The target is hydrogenase isoenzymes formation protein HypC, from Planctomycetota.

Target sequence: MCLAIPAQIETMNEHDRATVVLDGSRTNVVLTLVPEAKIGDWVLVHAGYAITVLDEADALATYDLLRQMDAAATSEAG

Starting nanobody, numbered sequentially along the chain: QVQLQESGGGLVQAGGSLRLSCAASGRTDDIDVMGWFRQAPGTEREFVAAIFVLDLSTYYADSVKGRFTISIDKAKNTVYLQMNSLKPEDTAVYYCAALTLEDVDGYATYWGQGTQVTVSS

Folding the sequences together gives this model.
């Protein structure tokens, strides 16, 4: 199952590239699918590509859902 | 390096359907994502749909979800956009795109020349 992960754009480089931050971790993503994105926007990321721009409330809700899924999986393994 | 050829655009009445095709040729082994964008006069180019070649995941703009379907025929290196329940606001030039991720310096984006879709009332 591939999930889209929310992250916040910190910097934008030459054409269609950006550094994003999630939980203090930085990674590079491609913005070609979201040409409207700007520094400070939240985006969903799949396989190194940003696929949509979110407002902060939606990003936090998505993150909380992912945390709940991870917590459930950890409890089952225990 | 990658050449893209769109087809299938045209004039259609509201409520109708069209199917766009985009054939990729050249160095197609490196393509990660194929997709469709559109641009109406006086607006910026907007994302419509994308398909990830490896895992076949699909993503759609909210304005087209439930009406448009992207698919791929890997044997023909061709991506399709089935557009149903068309509305006048879908009128635009539709562009095929192919995105590659290069390990060293980033990525390359290839664009088709575009095909006009016009939806009349």
């Amino acid at each position: 199952m591939c999930l889209a992960i929310p992250a916040q754009i910190e910097t934008m480089n030459e054409h269609d590239r950006a550094t994003v931050v999630l939980d203090g971790s930085r990674t590079n993503v491609v913005l070609t699918l979201v040409p409207e994105a700007k520094i400070g926007d939240w985006v969903l990321v799949h396989a190194g590509y940003a696929i949509t721009v979110l407002d902060e409330a939606d990003a936090l809700a998505t993150y909380d859902l992912l945390r709940q899924m991870d917590a459930a999986a950890t409890s089952e393994a225990g | 390096q990658v050449q893209l050829q769109e087809s299938g655009g045209g004039l259609v009445q509201a409520g109708g359907s069209l199917r766009l095709s985009c054939a990729a040729s050249g160095r197609t082994d490196d393509i990660d994502v194929m997709g469709w964008f559109r641009q109406a006069p006086g607006t910026e180019r907007e994302f419509v749909a994308a398909i990830f070649v490896l895992d076949l995941s699909t993503y759609y703009a909210d304005s087209v979800k439930g009406r448009f379907t992207i698919s791929i025929d890997k044997a023909k290196n061709t991506v399709y956009l089935q557009m149903n329940s068309l509305k006048p606001e879908d009128t635009a030039v539709y562009y095929c795109a192919a995105l590659t991720l290069e390990d060293v310096d980033g990525y390359a984006t290839y664009w088709g020349q575009g095909t006009q879709v016009t939806v009349s009332s």

All structures and binding effects described here are computed predictions, not measurements.

The first candidate changes D to T at position 55 and Y to H at position 59, both in the binder's CDR2. The predicted call: far worse. Both original residues hydrogen-bond to target H46, and Y59 also rests against target H46 and I51. The mutant has no reliable pose, so its contacts are unknown, but the shorter replacements may fail to reach the histidine. The starting design remains the current lead.

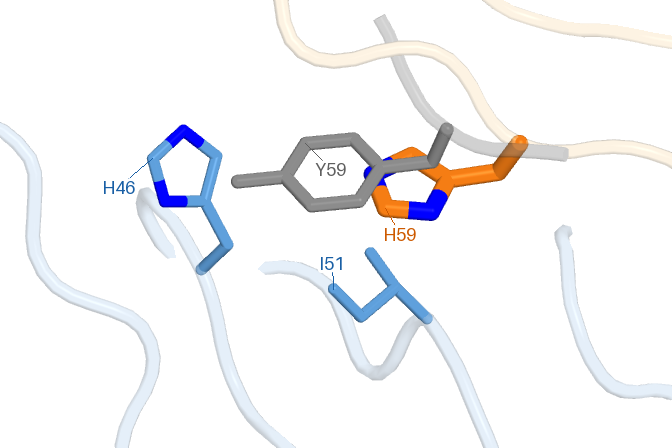
Y to H at position 59 near target H46 and I51, with the old side chain gray, the new one orange and target residues blue. In every panel, a dashed line is a polar contact in that particular model; only those that persist from model to model count as bonds in the text.

Next come F to L at position 52, Y to R at position 59 and L to I at position 101. Here is the call: predicted binding is sharply down. Binder F52 lies against target H46, A47, Y49 and I51, while L101 in CDR3 touches target Y49. The model cannot place this candidate with confidence. Losing two aromatic rings from one patch is a plausible cause, and the mutations are dropped.

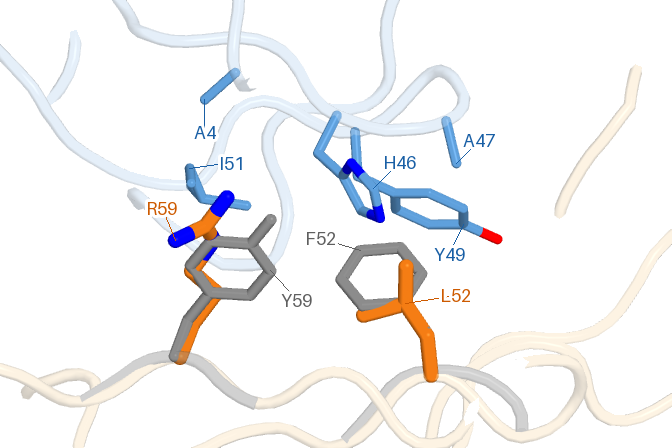
F to L at position 52 and Y to R at position 59, overlaid on the earlier pose, near target A4, H46, A47, Y49 and I51.

Against the target, S to R at position 57, G to A at position 106 and T to R at position 109 make for a worse predicted binder. Binder S57 and G106 only graze target H46 and R17, respectively, whereas T109 hydrogen-bonds to and packs against target T32. No dependable pose emerges, perhaps because two long, charged arginines are hard to fit where small residues sat. The current lead is unchanged.

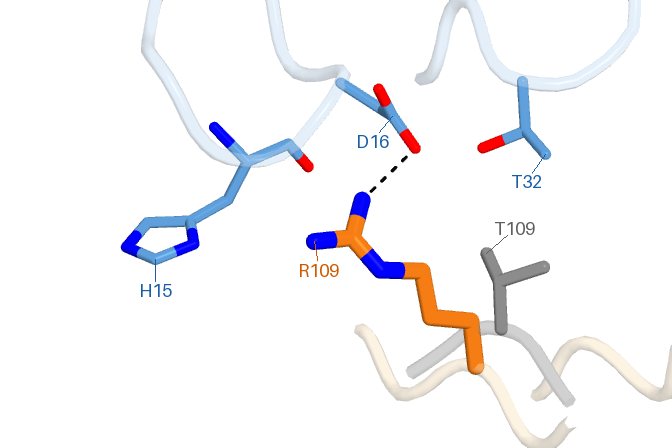
T to R at position 109, with target H15, D16 and T32.

From what the model says, D to L at position 32 with L to F at position 101 likely diminishes binding greatly. Both binder positions touch target Y49, and D32 in CDR1 also hydrogen-bonds to it. Leucine cannot make that bond, and phenylalanine may crowd the tyrosine, though the pose is too uncertain to check. Neither mutation is kept.

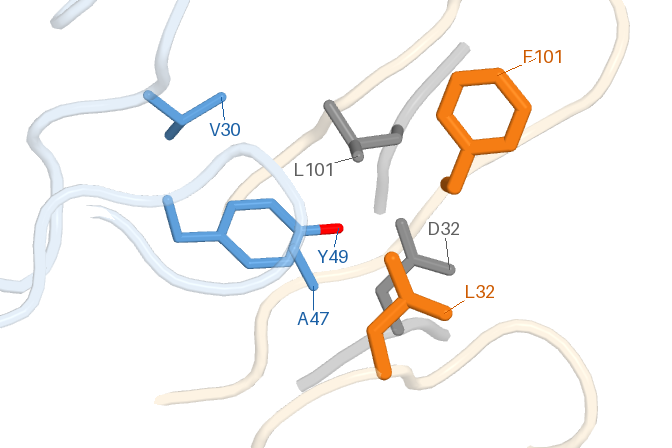
D to L at position 32 and L to F at position 101, with target V30, A47 and Y49.

If the binder is given F to N at position 52, D to N at position 55 and D to Q at position 105, it will likely bind the target much worse. The candidate has no credible placement. A small amide seems a poor substitute for F52's broad hydrophobic face, and removing D55's charge could weaken its bond to target H46. Binder D105 only brushes target R17. The current lead stands.

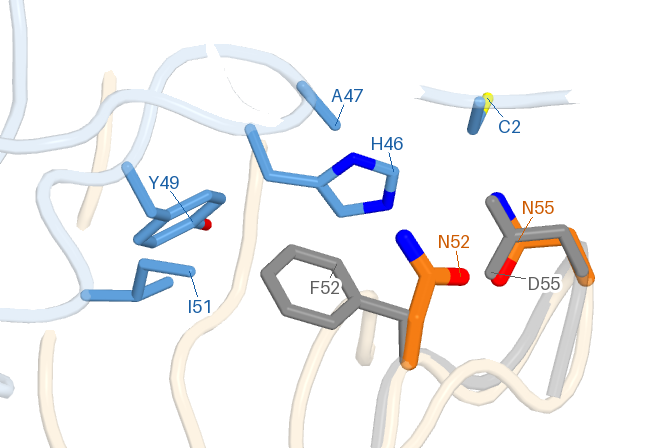
F to N at position 52 and D to N at position 55, laid onto the earlier pose, near target C2, H46, A47, Y49 and I51.

V to W at position 33, T to I at position 100 and L to I at position 101 get their predicted call: far worse. Binder V33 and L101 sit against target Y49, which T100 just skims. The model finds no convincing arrangement for the mutant. Tryptophan may be too large for the valine's space, but its effect cannot be separated from the others, and all three are discarded.

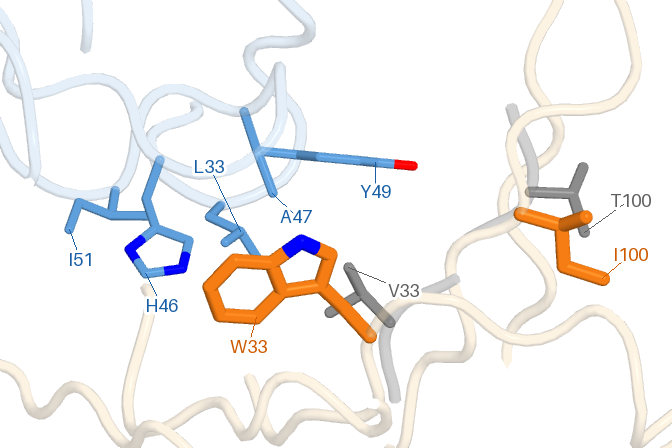
V to W at position 33 and T to I at position 100, with target L33, H46, A47, Y49 and I51.

Here is the call for S to L at position 57, Y to N at position 59 and E to D at position 102: predicted binding is up. Where serine hardly reached target H46, L57 packs against it and target L3. N59 gives up the tyrosine's contacts with H46, but hydrogen-bonds to the backbone of target I51 and still touches that residue. Position 102 has no steady contact either way, and binder T109 loosens from target T32. The added hydrophobic surface and backbone bond plausibly outweigh the losses. This candidate becomes the current lead.

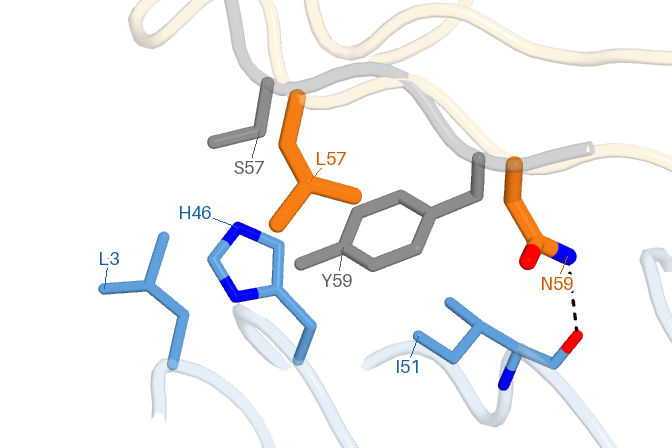
Y to N at position 59 and S to L at position 57, with target L3, H46 and I51.

A to G at position 50, N back to Y at position 59 and T to Y at position 109 make for a much worse predicted binder. Glycine removes the methyl group that meets target L33, tyrosine replaces the amide bonded to the target's I51 backbone, and a large ring arrives where T109 grazed target T32. No trustworthy pose results. Since Y59 was tolerated in the starting design, it may not be the sole cause. Nothing carries forward.

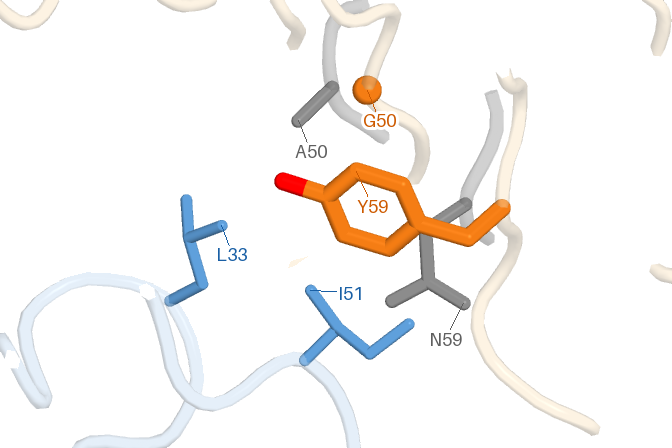
N to Y at position 59 and A to G at position 50, with target L33 and I51.

According to the model, F to A at position 52, L to I at position 57 and L to F at position 99 likely diminish binding severely. In the current lead, L57 meets target L3 and H46, and L99 meets target T32, L33 and Y49. The mutant's placement is unresolved. Alanine probably leaves a gap under F52's many partners, while phenylalanine may overfill position 99. The current lead is retained.

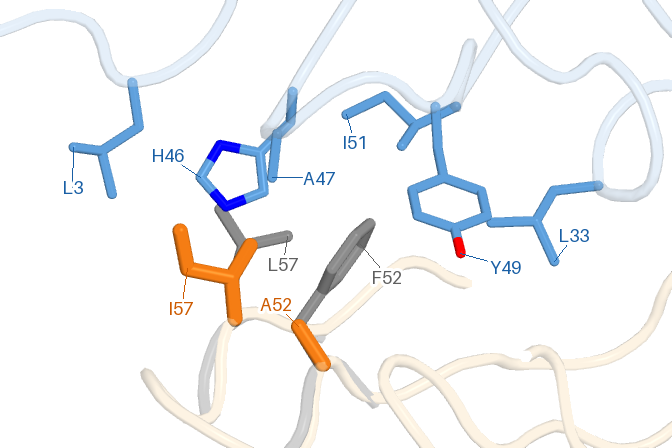
F to A at position 52 and L to I at position 57, superposed on the earlier pose, near target L3, L33, H46, A47, Y49 and I51.

Given V to I at position 33, L to I at position 99 and T to D at position 100, the binder will likely bind far worse. Binder V33 and L99 both press on target L33 and Y49, and T100 lies at the tyrosine's edge. With no reliable pose, the cause is open: even conservative swaps may upset a close fit, or the new charge may be unwelcome. These mutations are set aside.

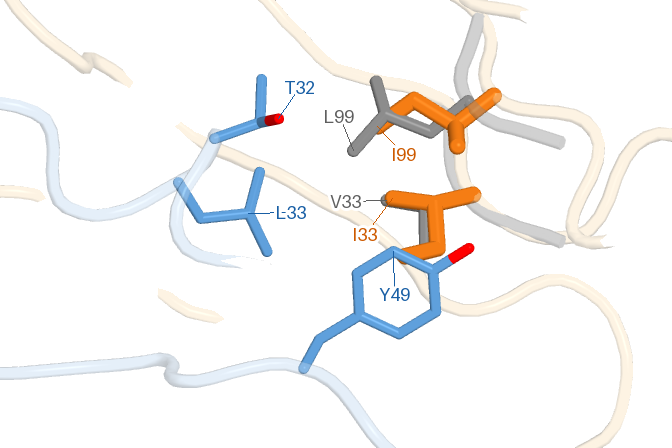
L to I at position 99 and V to I at position 33, overlaid on the earlier pose, near target T32, L33 and Y49.

For L to Q at position 101 and A to P at position 108, the predicted call is better. Binder L101 by now only grazes target Y49, and Q101 has no steady contact. P108 lightly touches target R17, which alanine did not, while binder Y107 loses a hydrogen bond to target T32. These contacts do not explain the gain, although proline might stiffen CDR3. Both mutations join the current lead.

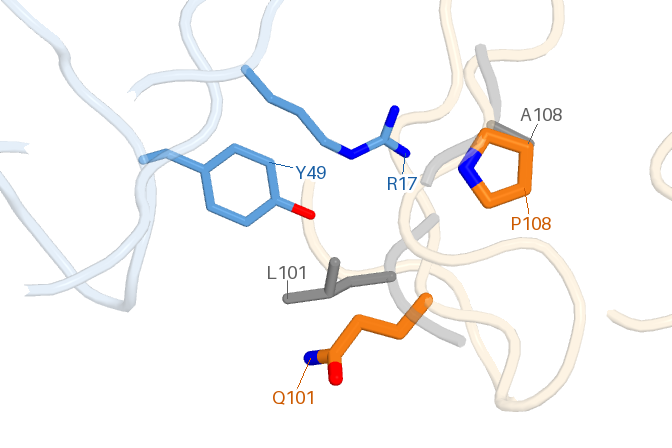
L to Q at position 101 and A to P at position 108, with target R17 and Y49.

With D to Q at position 32 and N to M at position 59, the call is that predicted binding is down. Q32 still touches target Y49 but no longer hydrogen-bonds to it. M59 packs against target L33 and I51 without the bond to the I51 backbone, and binder A50 loses contact with L33. Extra hydrophobic contact apparently does not repay two lost hydrogen bonds, so the current lead stays.

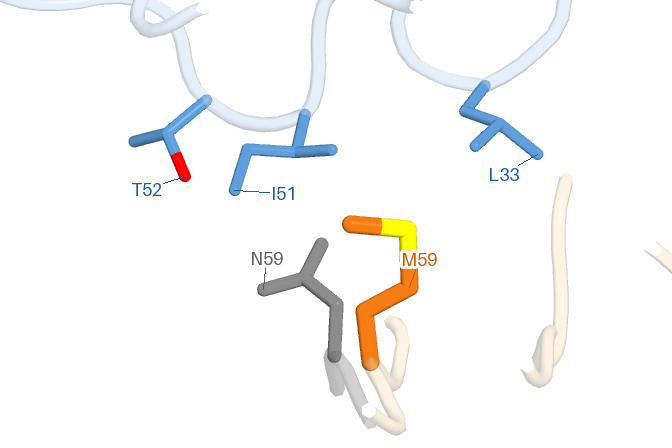
N to M at position 59, with target L33, I51 and T52.

Against the target, D to N at position 32, V to D at position 104 and G to N at position 106 make for a better predicted binder. N32 keeps both the hydrogen bond and the packing with target Y49, suggesting that aspartate's length matters more than its charge. Neither D104 nor N106 contacts the target steadily, and G106's faint touch on target R17 disappears. The contacts leave the gain unexplained. This candidate takes over as the current lead.

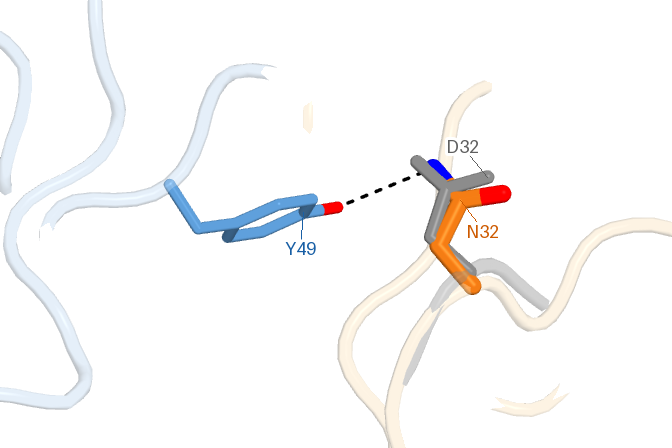
D to N at position 32, with target Y49.

From what the model says, A to I at position 50 with D to E at position 105 likely diminishes binding. I50 still meets target L33, and E105 gains a backbone hydrogen bond with target R17. However, binder V33 and F47 lose contact with L33, and binder F37 with target T32. The bulkier isoleucine may push these neighbors away from the target. Neither mutation is adopted.

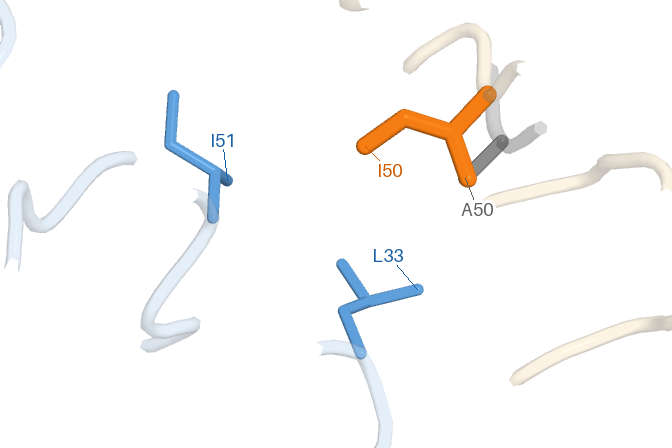
A to I at position 50, with target L33 and I51.

If the binder is given V to E at position 33, L to V at position 57 and T to Q at position 109, it will likely bind much worse. Glutamate puts a charge where valine meets target L33 and Y49, and a shorter residue 57 may fall short of target H46. T109 has only a marginal contact with target T32 to lose. No pose is firm enough to test these explanations, and the current lead holds.

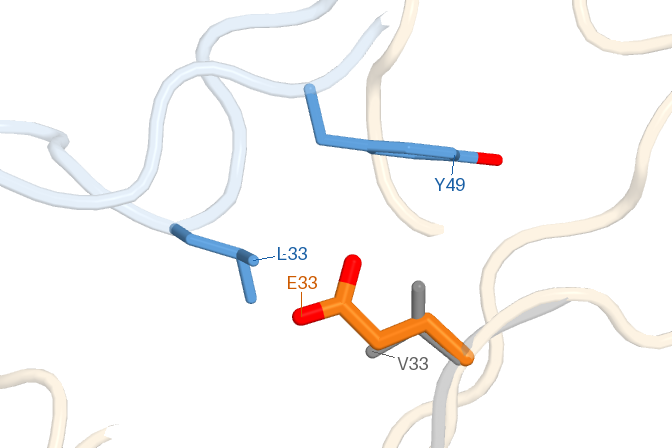
V to E at position 33, laid onto the earlier pose, near target L33 and Y49.

V to G at position 33, D to Q at position 55 and Y to H at position 107 receive a predicted call of far worse. The mutations remove the side chain against target L33 and Y49, alter the hydrogen-bond partner of target H46, and shrink the ring lying on target R17 and V30. Any of these could explain why the model settles on no clear pose. All three are rejected.

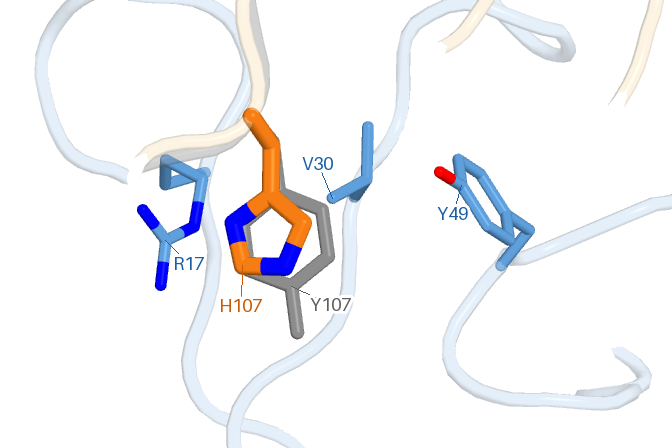
Y to H at position 107, superposed on the earlier pose, near target R17, V30 and Y49.

The best design overall is the thirteenth candidate, which carries N32, L57, N59, Q101, D102, D104, N106 and P108. It is predicted to bind far better than the start, with moderate confidence in its interface.

Final sequence: QVQLQESGGGLVQAGGSLRLSCAASGRTDDINVMGWFRQAPGTEREFVAAIFVLDLLTNYADSVKGRFTISIDKAKNTVYLQMNSLKPEDTAVYYCAALTQDDDDNYPTYWGQGTQVTVSS

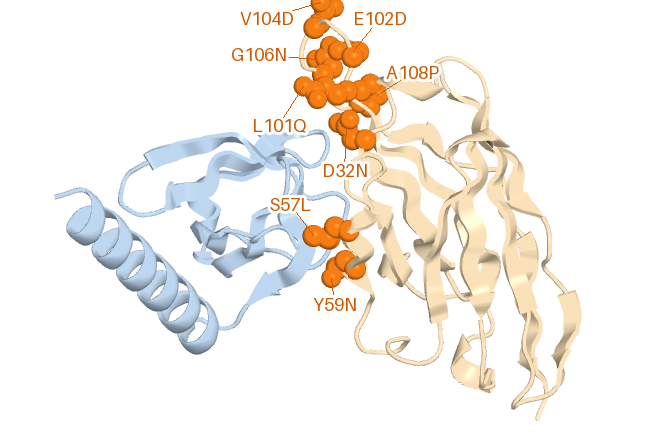
The final complex, with the target pale blue, the binder pale orange and side chains that differ from the start as orange spheres.

The predictions favor a close hydrophobic fit around target L33, Y49 and I51. On the binder, this means an aromatic F52 spanning that patch, a compact V33, a small A50 and L99, with framework F37 and F47 also covering L33. Binder L57 rests on target H46, and Y107 on target R17 and V30. Short polar side chains supply the hydrogen bonds: N or D at position 32 to target Y49, D55 to target H46, and N59 to the target's I51 backbone. Polar residues are tolerated at binder positions 101, 102, 104 and 106, which lack steady contacts.

The predictions disfavor candidates that shrink F52, replace V33, D55 or L99, enlarge A50, or lose the hydrogen bonds from positions 32 and 59. Because every candidate combines mutations, these preferences are inferences, and none is established for a single position alone.